Target (glyoxalase from Pseudomonadota): MEIKRIDHYSIRTLDVEASRKFYTDVIGLTVGPRPEFKFPGLWLYNGKPPADLEHSNGNYGIVHVMGIDPNDPQGLVDTVGYVDPETLQAGTGSLDHIALSVTGRESMVERCGRAGLKYFERSVPTLGLHQMFLKDPNGVMIELNFPASEAPKERSAATTEAFR

Starting minibinder: GPSYFKENGISEMIFAINGASLRISLDDDDRLSVSLNAADRSMDAAMAFLESLFEVSPEFLENLENLEMTEDEIREAVREAVEAAQ

Predicted complex (target, then binder):
């Protein structure tokens, strides 16, 4: 037995369109083919999606958005098994974040700015990383791991020494 | 202080909201440097941005605590940064 990779993650949401906008307009994923489930949702792909599920060749996207219809949740419950109605959209539990290995920090900063998003970054040169952290509309923390070479190179004109 | 950065291999942190950002970094002399990047660099806008970080960024508050910086110390640092840019 061998684990090859993480295949995808799934999120439940009360707002499929807000989730779509974040993952397409900020993260840069693409909506693609999805089975005809009895609940609303989207499958989000890294890069060009397959033309249809028959031509997926094992590519089923990396994020699956599962819409919660509070007036008719049964299609979701039938698909994922038992879900406690009081926890249909309850935090992430012990799961703290999902991390993606990425490039294109400057483009991500521009997209976050257009979307009015809050984010946090840190450079960890000893790991060869520059990291960005932001939350999706459902409270899922996303860690974006850029190569350290993408750490910001230009400085603000206003600089001062902080207290030691 | 600076030892938190060194002990964790961190060279900089950036806290951003709505196109403005505050950067805290370790300089070549192992001192913390604070800088602001924003379209509006007036003192009023800089302080308003900093107060928004206090209100909405638990990451900012946690990292100030780790750096052993008080809220008043970071306010003074931002004030000095804005004055130096004038």
């Amino acid at each position: 037995m061998e684990i090859k990779r993480i295949d995808h993650y799934s999120i439940r949401t009360l707002d499929v369109e807000a989730s779509r906008k974040f993952y397409t307009d900020v993260i840069g994923l693409t909506v693609g083919p999805r089975p005809e489930f009895k609940f609303p949702g989207l499958w989000l792909y890294n890069g060009k999606p397959p033309a249809d599920l028959e031509h997926s060749n094992g590519n089923y996207g990396i994020v699956h958005v599962m819409g919660i219809d509070p007036n008719d949740p049964q299609g979701l419950v039938d698909t994922v098994g038992y879900v406690d109605p009081e926890t249909l959209q309850a935090g992430t539990g012990s799961l703290d974040h999902i991390a993606l290995s990425v490039t294109g920090r400057e483009s991500m900063v521009e997209r976050c700015g257009r979307a009015g998003l809050k984010y946090f970054e840190r450079s960890v040169p000893t790991l060869g990383l520059h990291q960005m952290f932001l939350k999706d509309p459902n409270g899922v923390m996303i860690e974006l791991n850029f190569p350290a070479s993408e750490a910001p190179k230009e400085r603000s004109a206003a600089t001062t020494e902080a207290f030691r | 202080g600076p030892s938190y950065f060194k002990e964790n291999g961190i060279s900089e942190m950036i806290f951003a909201i709505n196109g403005a950002s505050l950067r805290i970094s370790l300089d070549d002399d192992d001192r913390l440097s604070v800088s602001l990047n924003a379209a509006d660099r007036s003192m009023d806008a800089a302080m308003a941005f900093l107060e928004s970080l206090f209100e909405v960024s638990p990451e900012f508050l946690e990292n100030l605590e780790n750096l052993e910086m008080t809220e008043d110390e970071i306010r003074e640092a931002v004030r000095e940064a804005v004055e130096a840019a004038q």

The site has two main parts. Binder strand 1 pairs with the target strand running from K118 to V124, while strand 3 and helix 4 hold the target's C-terminal tail, S156 to R164. The binder has 86 residues, so any higher number belongs to the target. All structures and binding effects here are computed, and none is an experimental measurement.

## Variant 1: L36H/E73K

Binder L36, in strand 3, makes backbone hydrogen bonds with target S156 and A158, and E73, in helix 4, rests against F163. Introducing L36H/E73K is predicted to lower binding sharply. No reliable pose emerges, so neither replacement can be singled out. The starting design remains the incumbent, the best design so far and the parent of the next variant.

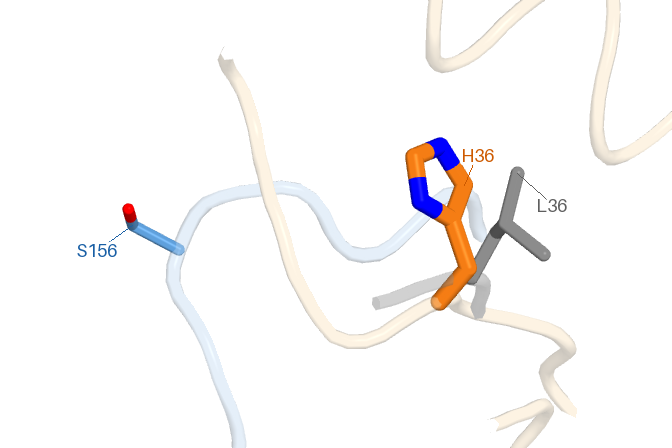
L36H beside target S156, with the old side chain gray, the new one orange and the target blue. Only one of the repeated predictions is pictured each time, with dashes for its possible hydrogen bonds; some don't hold up in repeat predictions, and the text doesn't count them.

## Variant 2: I10W/A16S/A77R

Binder loop residue I10 grazes target R122 and S123, A16 in strand 1 pairs with Y119, and A77 in helix 4 just reaches T160. In this binder, I10W/A16S/A77R boosts predicted binding, and the variant becomes the incumbent.

W10 lies against R122 and V124, R77 reaches F163, and S16 keeps alanine's contacts. The larger side chains probably bury more surface, though their contributions cannot be separated. The gain comes despite lost tail contacts at binder P2, R31 and L32.

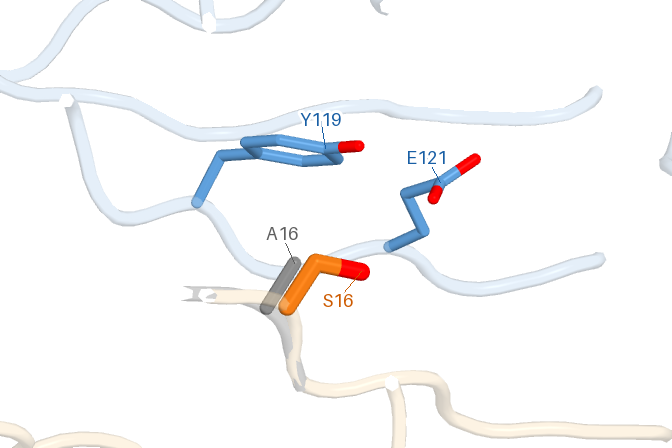
A16S beside target Y119 and E121.

## Variant 3: W10Q/R31Q

Binder W10 covers target R122 and V124, while R31, in strand 3, sits against the like-charged R164. With W10Q/R31Q, the binder is expected to bind far less tightly, and the incumbent stays. The complex cannot be modelled confidently. Losing the broad indole ring plausibly outweighs any relief from charge repulsion.

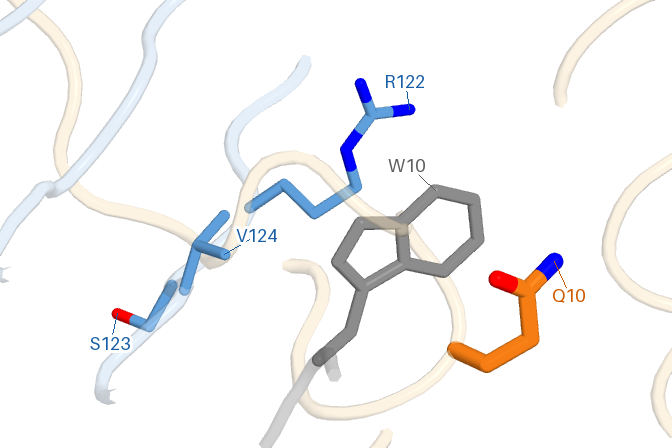
W10Q laid onto the incumbent's pose, near target R122, S123 and V124.

## Variant 4: N8P/S16D/A84H

Binder N8, in helix 1, brushes target V124, S16 pairs with Y119, and A84, in helix 4, has no lasting contact. N8P/S16D/A84H makes predicted affinity fall steeply and is dropped. There is no dependable pose, but proline may disrupt the helix, and aspartate may be repelled by target E121.

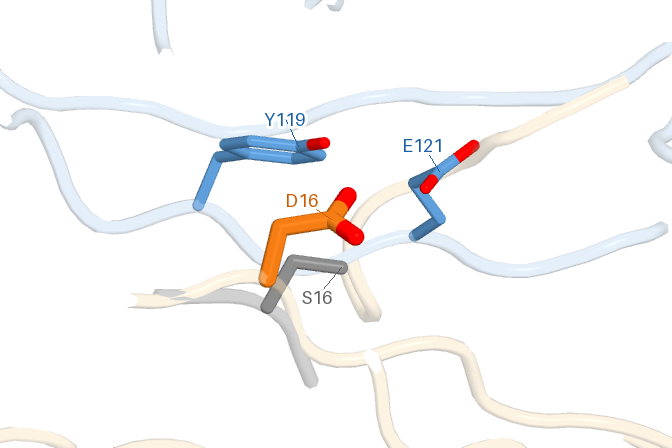
S16D laid onto the incumbent's pose, near target Y119 and E121.

## Variant 5: S16N/L32F/S57D

Binder S16 lies against target Y119, while L32 in strand 3 and S57 in a loop lightly touch F163 and K118, respectively. Once S16N/L32F/S57D is made, the binder is predicted to grip far more loosely than the incumbent, which is kept. The pose is too uncertain for contacts to explain why.

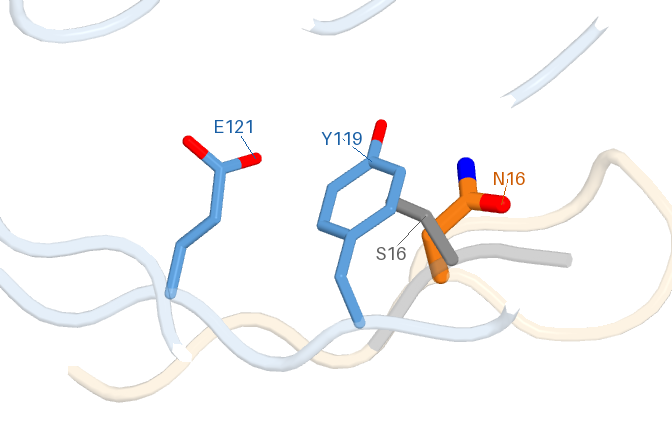
S16N with target Y119 and E121.

## Variant 6: S3N/E68D

Neither binder S3, in helix 1, nor loop residue E68 touches the target consistently. The sequence containing S3N/E68D is computed to bind more tightly and becomes the incumbent.

The new residues also lack steady contacts, but binder P2 regains target R164, and R31 settles against A162 and F163. The effect is presumably indirect.

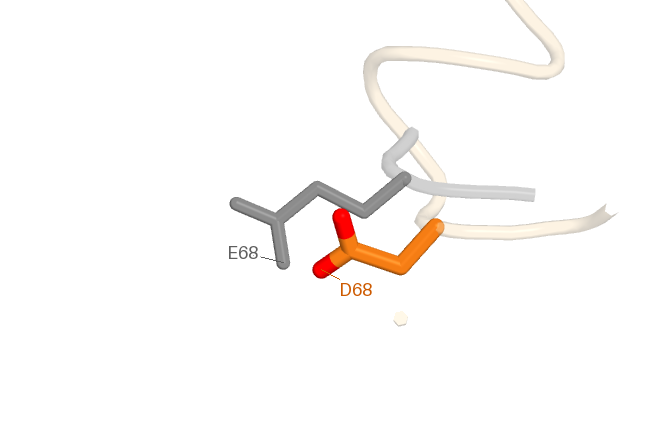
E68D, with no target residue close enough to draw.

## Variant 7: N18Q/D29N

In the binder's loops, N18 skims target G116 and L117, and D29 has no regular partner. Introducing N18Q/D29N is expected to lower binding, so the incumbent stands. Q18 leans on G116, but binder P2 loses R164, and R31 and L32 lose interactions with F163. The looser tail may explain the decline.

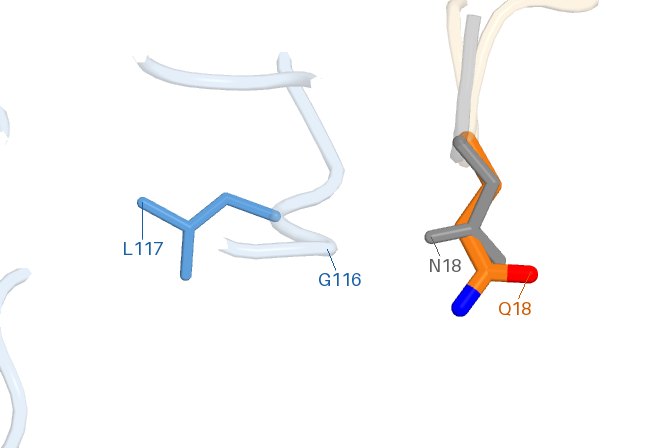
N18Q beside target G116 and L117.

## Variant 8: P2Q/W10E

Binder P2, in helix 1, rests on target R164, and W10 on R122 and V124. In this binder, P2Q/W10E greatly reduces modelled binding and is discarded. No trustworthy pose remains. Glutamate could in principle pair with R122, but this result and variant 3 suggest that the patch prefers a large aromatic face.

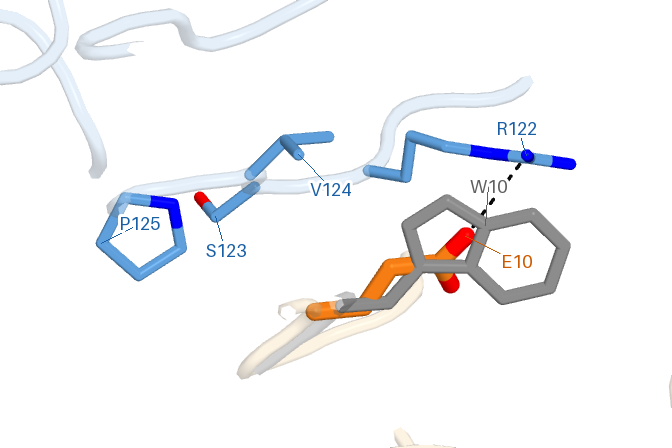
W10E near target R122 through P125.

## Variant 9: D30Q/V34S/V56I

In binder strand 3, D30 grazes target R164, and V34 hydrogen-bonds to T160 through its backbone while touching F163. The backbone of V56, in helix 2, bonds to K118. With D30Q/V34S/V56I, the binder is expected to bind much less tightly, leaving the incumbent in place. The pose is unresolved. Serine may be responsible, since it offers less nonpolar surface than valine and favors strands less.

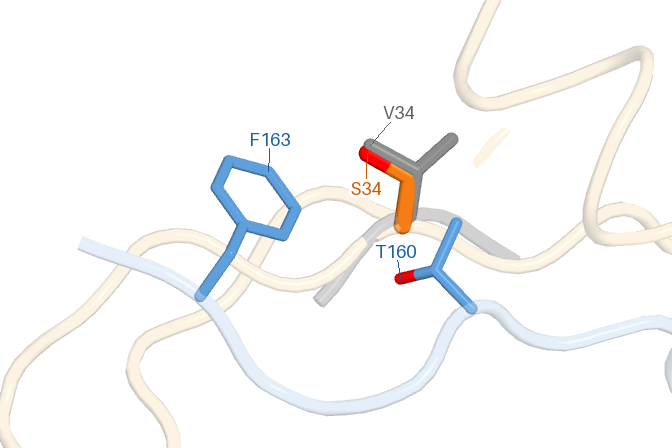
V34S laid onto the incumbent's pose, near target T160 and F163.

## Variant 10: S16N/R31Y/E80Y

Binder S16 pairs with target Y119, R31 contacts A162 and F163, and E80, in helix 4, brushes T160. When the binder is modified by S16N/R31Y/E80Y, predicted affinity holds roughly steady, and the incumbent is retained.

N16 adds hydrogen bonds to Y119 and E121, Y31 spans T160 to A162, Y80 meets T159, and R77 forms a salt bridge with E161. However, V34 loses its bonds to T160 and I17 leaves K118, so gains and losses may cancel. Because S16N is tolerated here, it is unlikely to explain variant 5 alone.

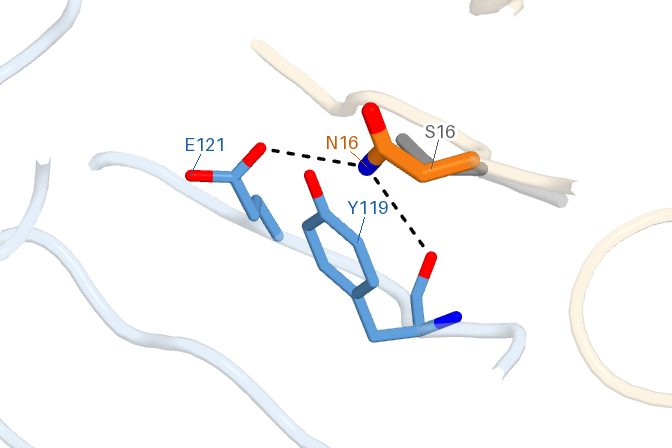
S16N alongside target Y119 and E121.

## Variant 11: R77E/A81S

In binder helix 4, R77 contacts target T160 and F163, and A81 nestles against A158 to T160. Once R77E/A81S is made, the modelled grip is looser than the incumbent's, and neither replacement is kept.

E77 retains only F163, S81 makes just glancing contact, and P2, R31 and V34 lose tail interactions. A hydroxyl may suit this close fit poorly, and target E161 may disfavor the new negative charge.

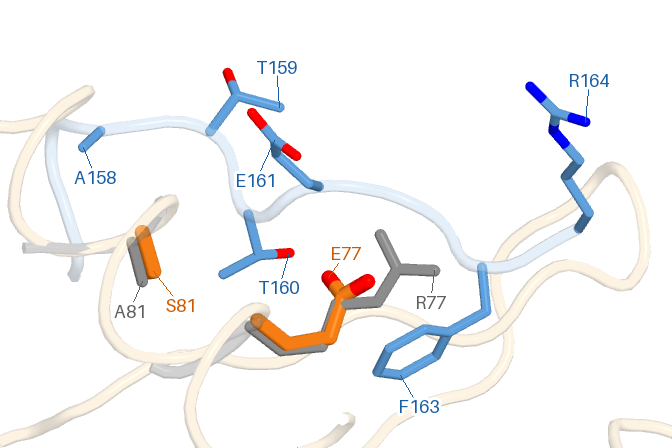
A81S and R77E beside the target tail, A158 to E161, F163 and R164.

## Variant 12: N18G/N37D/R41L

Binder N18 skims target G116 and L117, and N37, in strand 3, grazes S156. Loop residue R41 lies against S156 and bonds to its backbone. The sequence containing N18G/N37D/R41L is predicted to bind more tightly and takes over as incumbent.

G18 forms a backbone hydrogen bond with L117, L41 rests on A158, and D37 has no stable contact. Glycine's flexibility may let the strand pairing extend, while leucine suits the nonpolar alanine. Neither effect is tested alone.

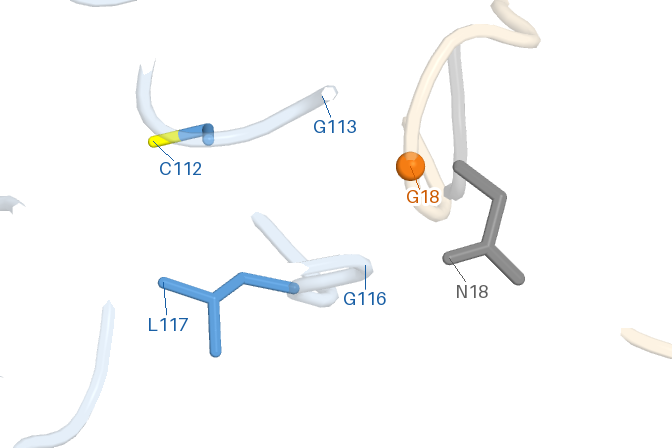
N18G near target C112, G113, G116 and L117.

## Variant 13: F15T/D30T/L32M

Binder F15, in strand 1, lies against target F120, D30 brushes R164, and L32 both touches and pairs with F163. Introducing F15T/D30T/L32M lowers computed binding, so the incumbent continues.

M32 preserves leucine's contacts, T30 stays peripheral, and T15 only skims Y119 and F120. Elsewhere, binder D27 gains A162 and R77 loses T160. Lost aromatic packing is a likely cost.

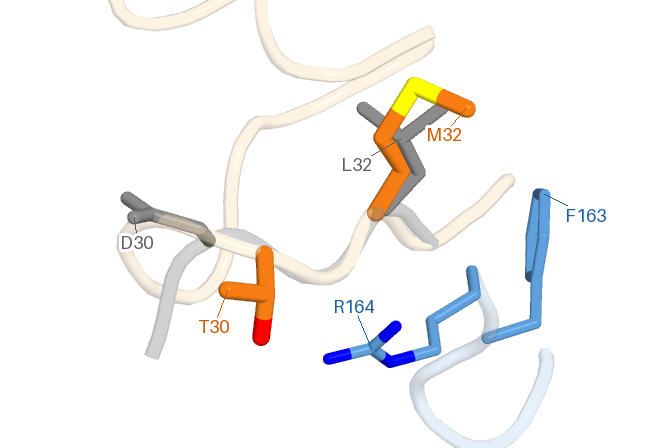
L32M and D30T beside target F163 and R164.

## Variant 14: G18T/S33Q/L36H

Binder G18 bonds to target L117, S33 in strand 3 lightly touches the tail, and L36 bonds to S156 and A158. In this binder, G18T/S33Q/L36H severely reduces predicted binding and is set aside. No convincing pose is found. Threonine may not adopt glycine's backbone shape, and L36H is suspect because it also appears in variant 1.

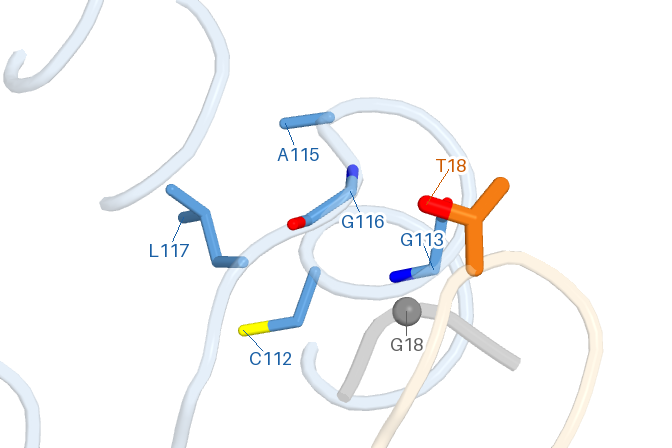
G18T laid onto the incumbent's pose, near target C112, G113 and A115 to L117.

## Variant 15: F15H/E80L/A84E

Binder F15 contacts target F120, E80 rests on T160, and A84 grazes A157 and T159. With F15H/E80L/A84E, the binder is expected to bind far less tightly, and the incumbent is unchanged.

H15 still meets F120 and E84 brushes T159, but L80 loses steady contact and L41 leaves A158. The more polar histidine may partner F120 poorly, though the contacts hardly explain so large a drop.

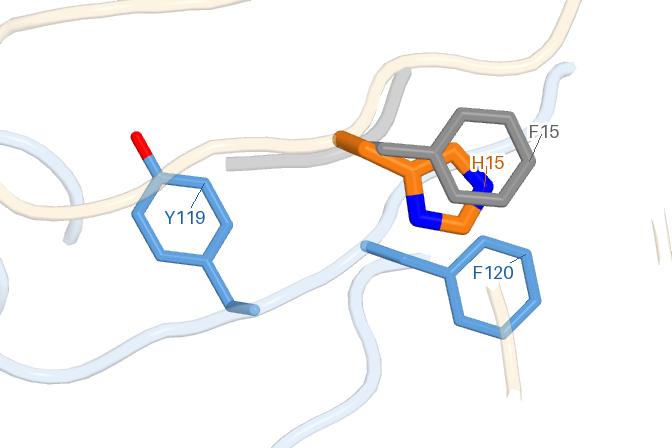
F15H beside target Y119 and F120.

## Variant 16: R23P/D27M/S35N

In binder strand 2, R23 bonds to the backbone of target E154 and D27 just reaches A162. S35, in strand 3, hydrogen-bonds to T159. With the binder modified by R23P/D27M/S35N, predicted affinity falls sharply, and the incumbent holds. The pose is unreliable. Proline cannot supply arginine's hydrogen bond and probably distorts the strand as well.

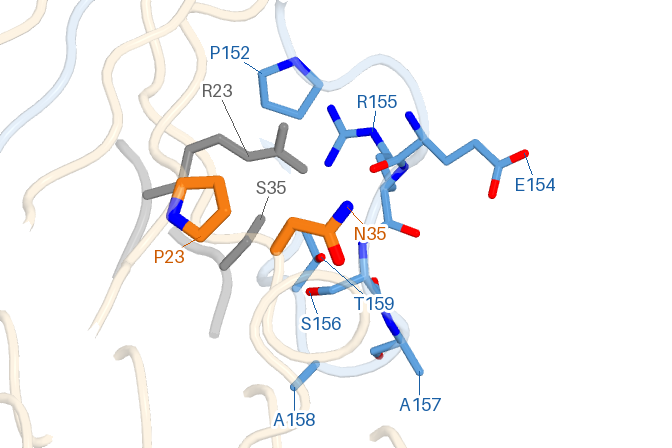
S35N and R23P laid onto the incumbent's pose, near target P152 and E154 to T159.

## Variant 17: R31N/A85R

Binder R31 contacts target A162 and F163, and A85, in helix 4, fits against A157 and A158. Once R31N/A85R is made, the binder is predicted to grip more loosely than the incumbent, which stays.

N31 has no lasting contact, R85 keeps only A158, and S35, L36 and L41 lose tail interactions. Asparagine may be too short to reach, while arginine may crowd the tail.

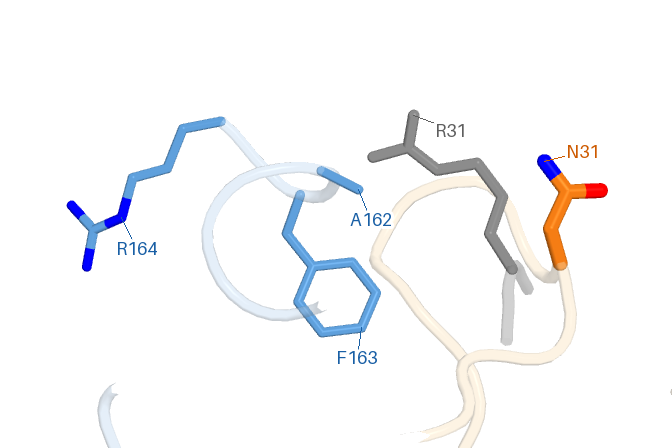
R31N near target A162, F163 and R164.

## The resulting design

The best design overall is variant 12, which carries S3N/I10W/A16S/N18G/N37D/R41L/E68D/A77R. It is predicted to bind far better than the start, with a confidently modelled interface.

Final sequence: GPNYFKENGWSEMIFSIGGASLRISLDDDDRLSVSLDAADLSMDAAMAFLESLFEVSPEFLENLENLDMTEDEIRERVREAVEAAQ

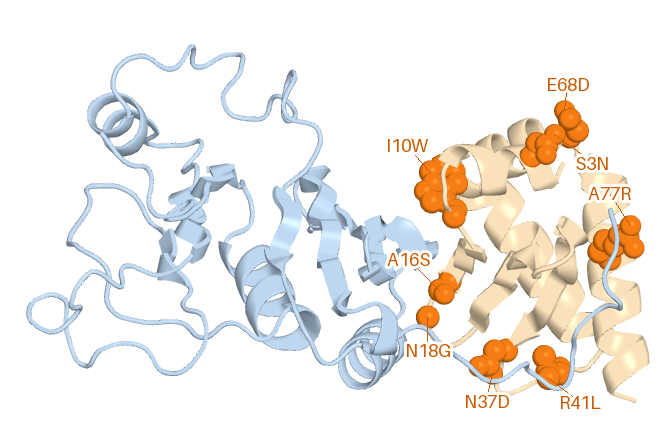
The final complex, with the target pale blue, the binder pale orange and side chains that differ from the start as orange spheres.

## What this target wants

The predictions favor backbone pairing along both parts of the site: binder S11, E12, I14, S16 and G18 with target L117 to S123, and binder L32, V34 and L36 with the tail. Side-chain preferences are inferences, because every variant combines replacements.

Along the target strand, the models favor a large aromatic at binder position 10 for R122 and V124, phenylalanine at 15 for F120, and glycine at 18. Position 16 accommodates alanine, serine or asparagine, and E59 supplies a salt bridge to K118.

Along the tail, they favor nonpolar residues at binder positions 32, 34, 36 and 41, long side chains at 31 and 77, serine at 35, and alanines at 81 and 85.

The predictions argue against proline within helices or strands, polar replacements at 10, 15, 34 or 36, acids at 16 or 77, and added bulk or polarity at 81 and 85.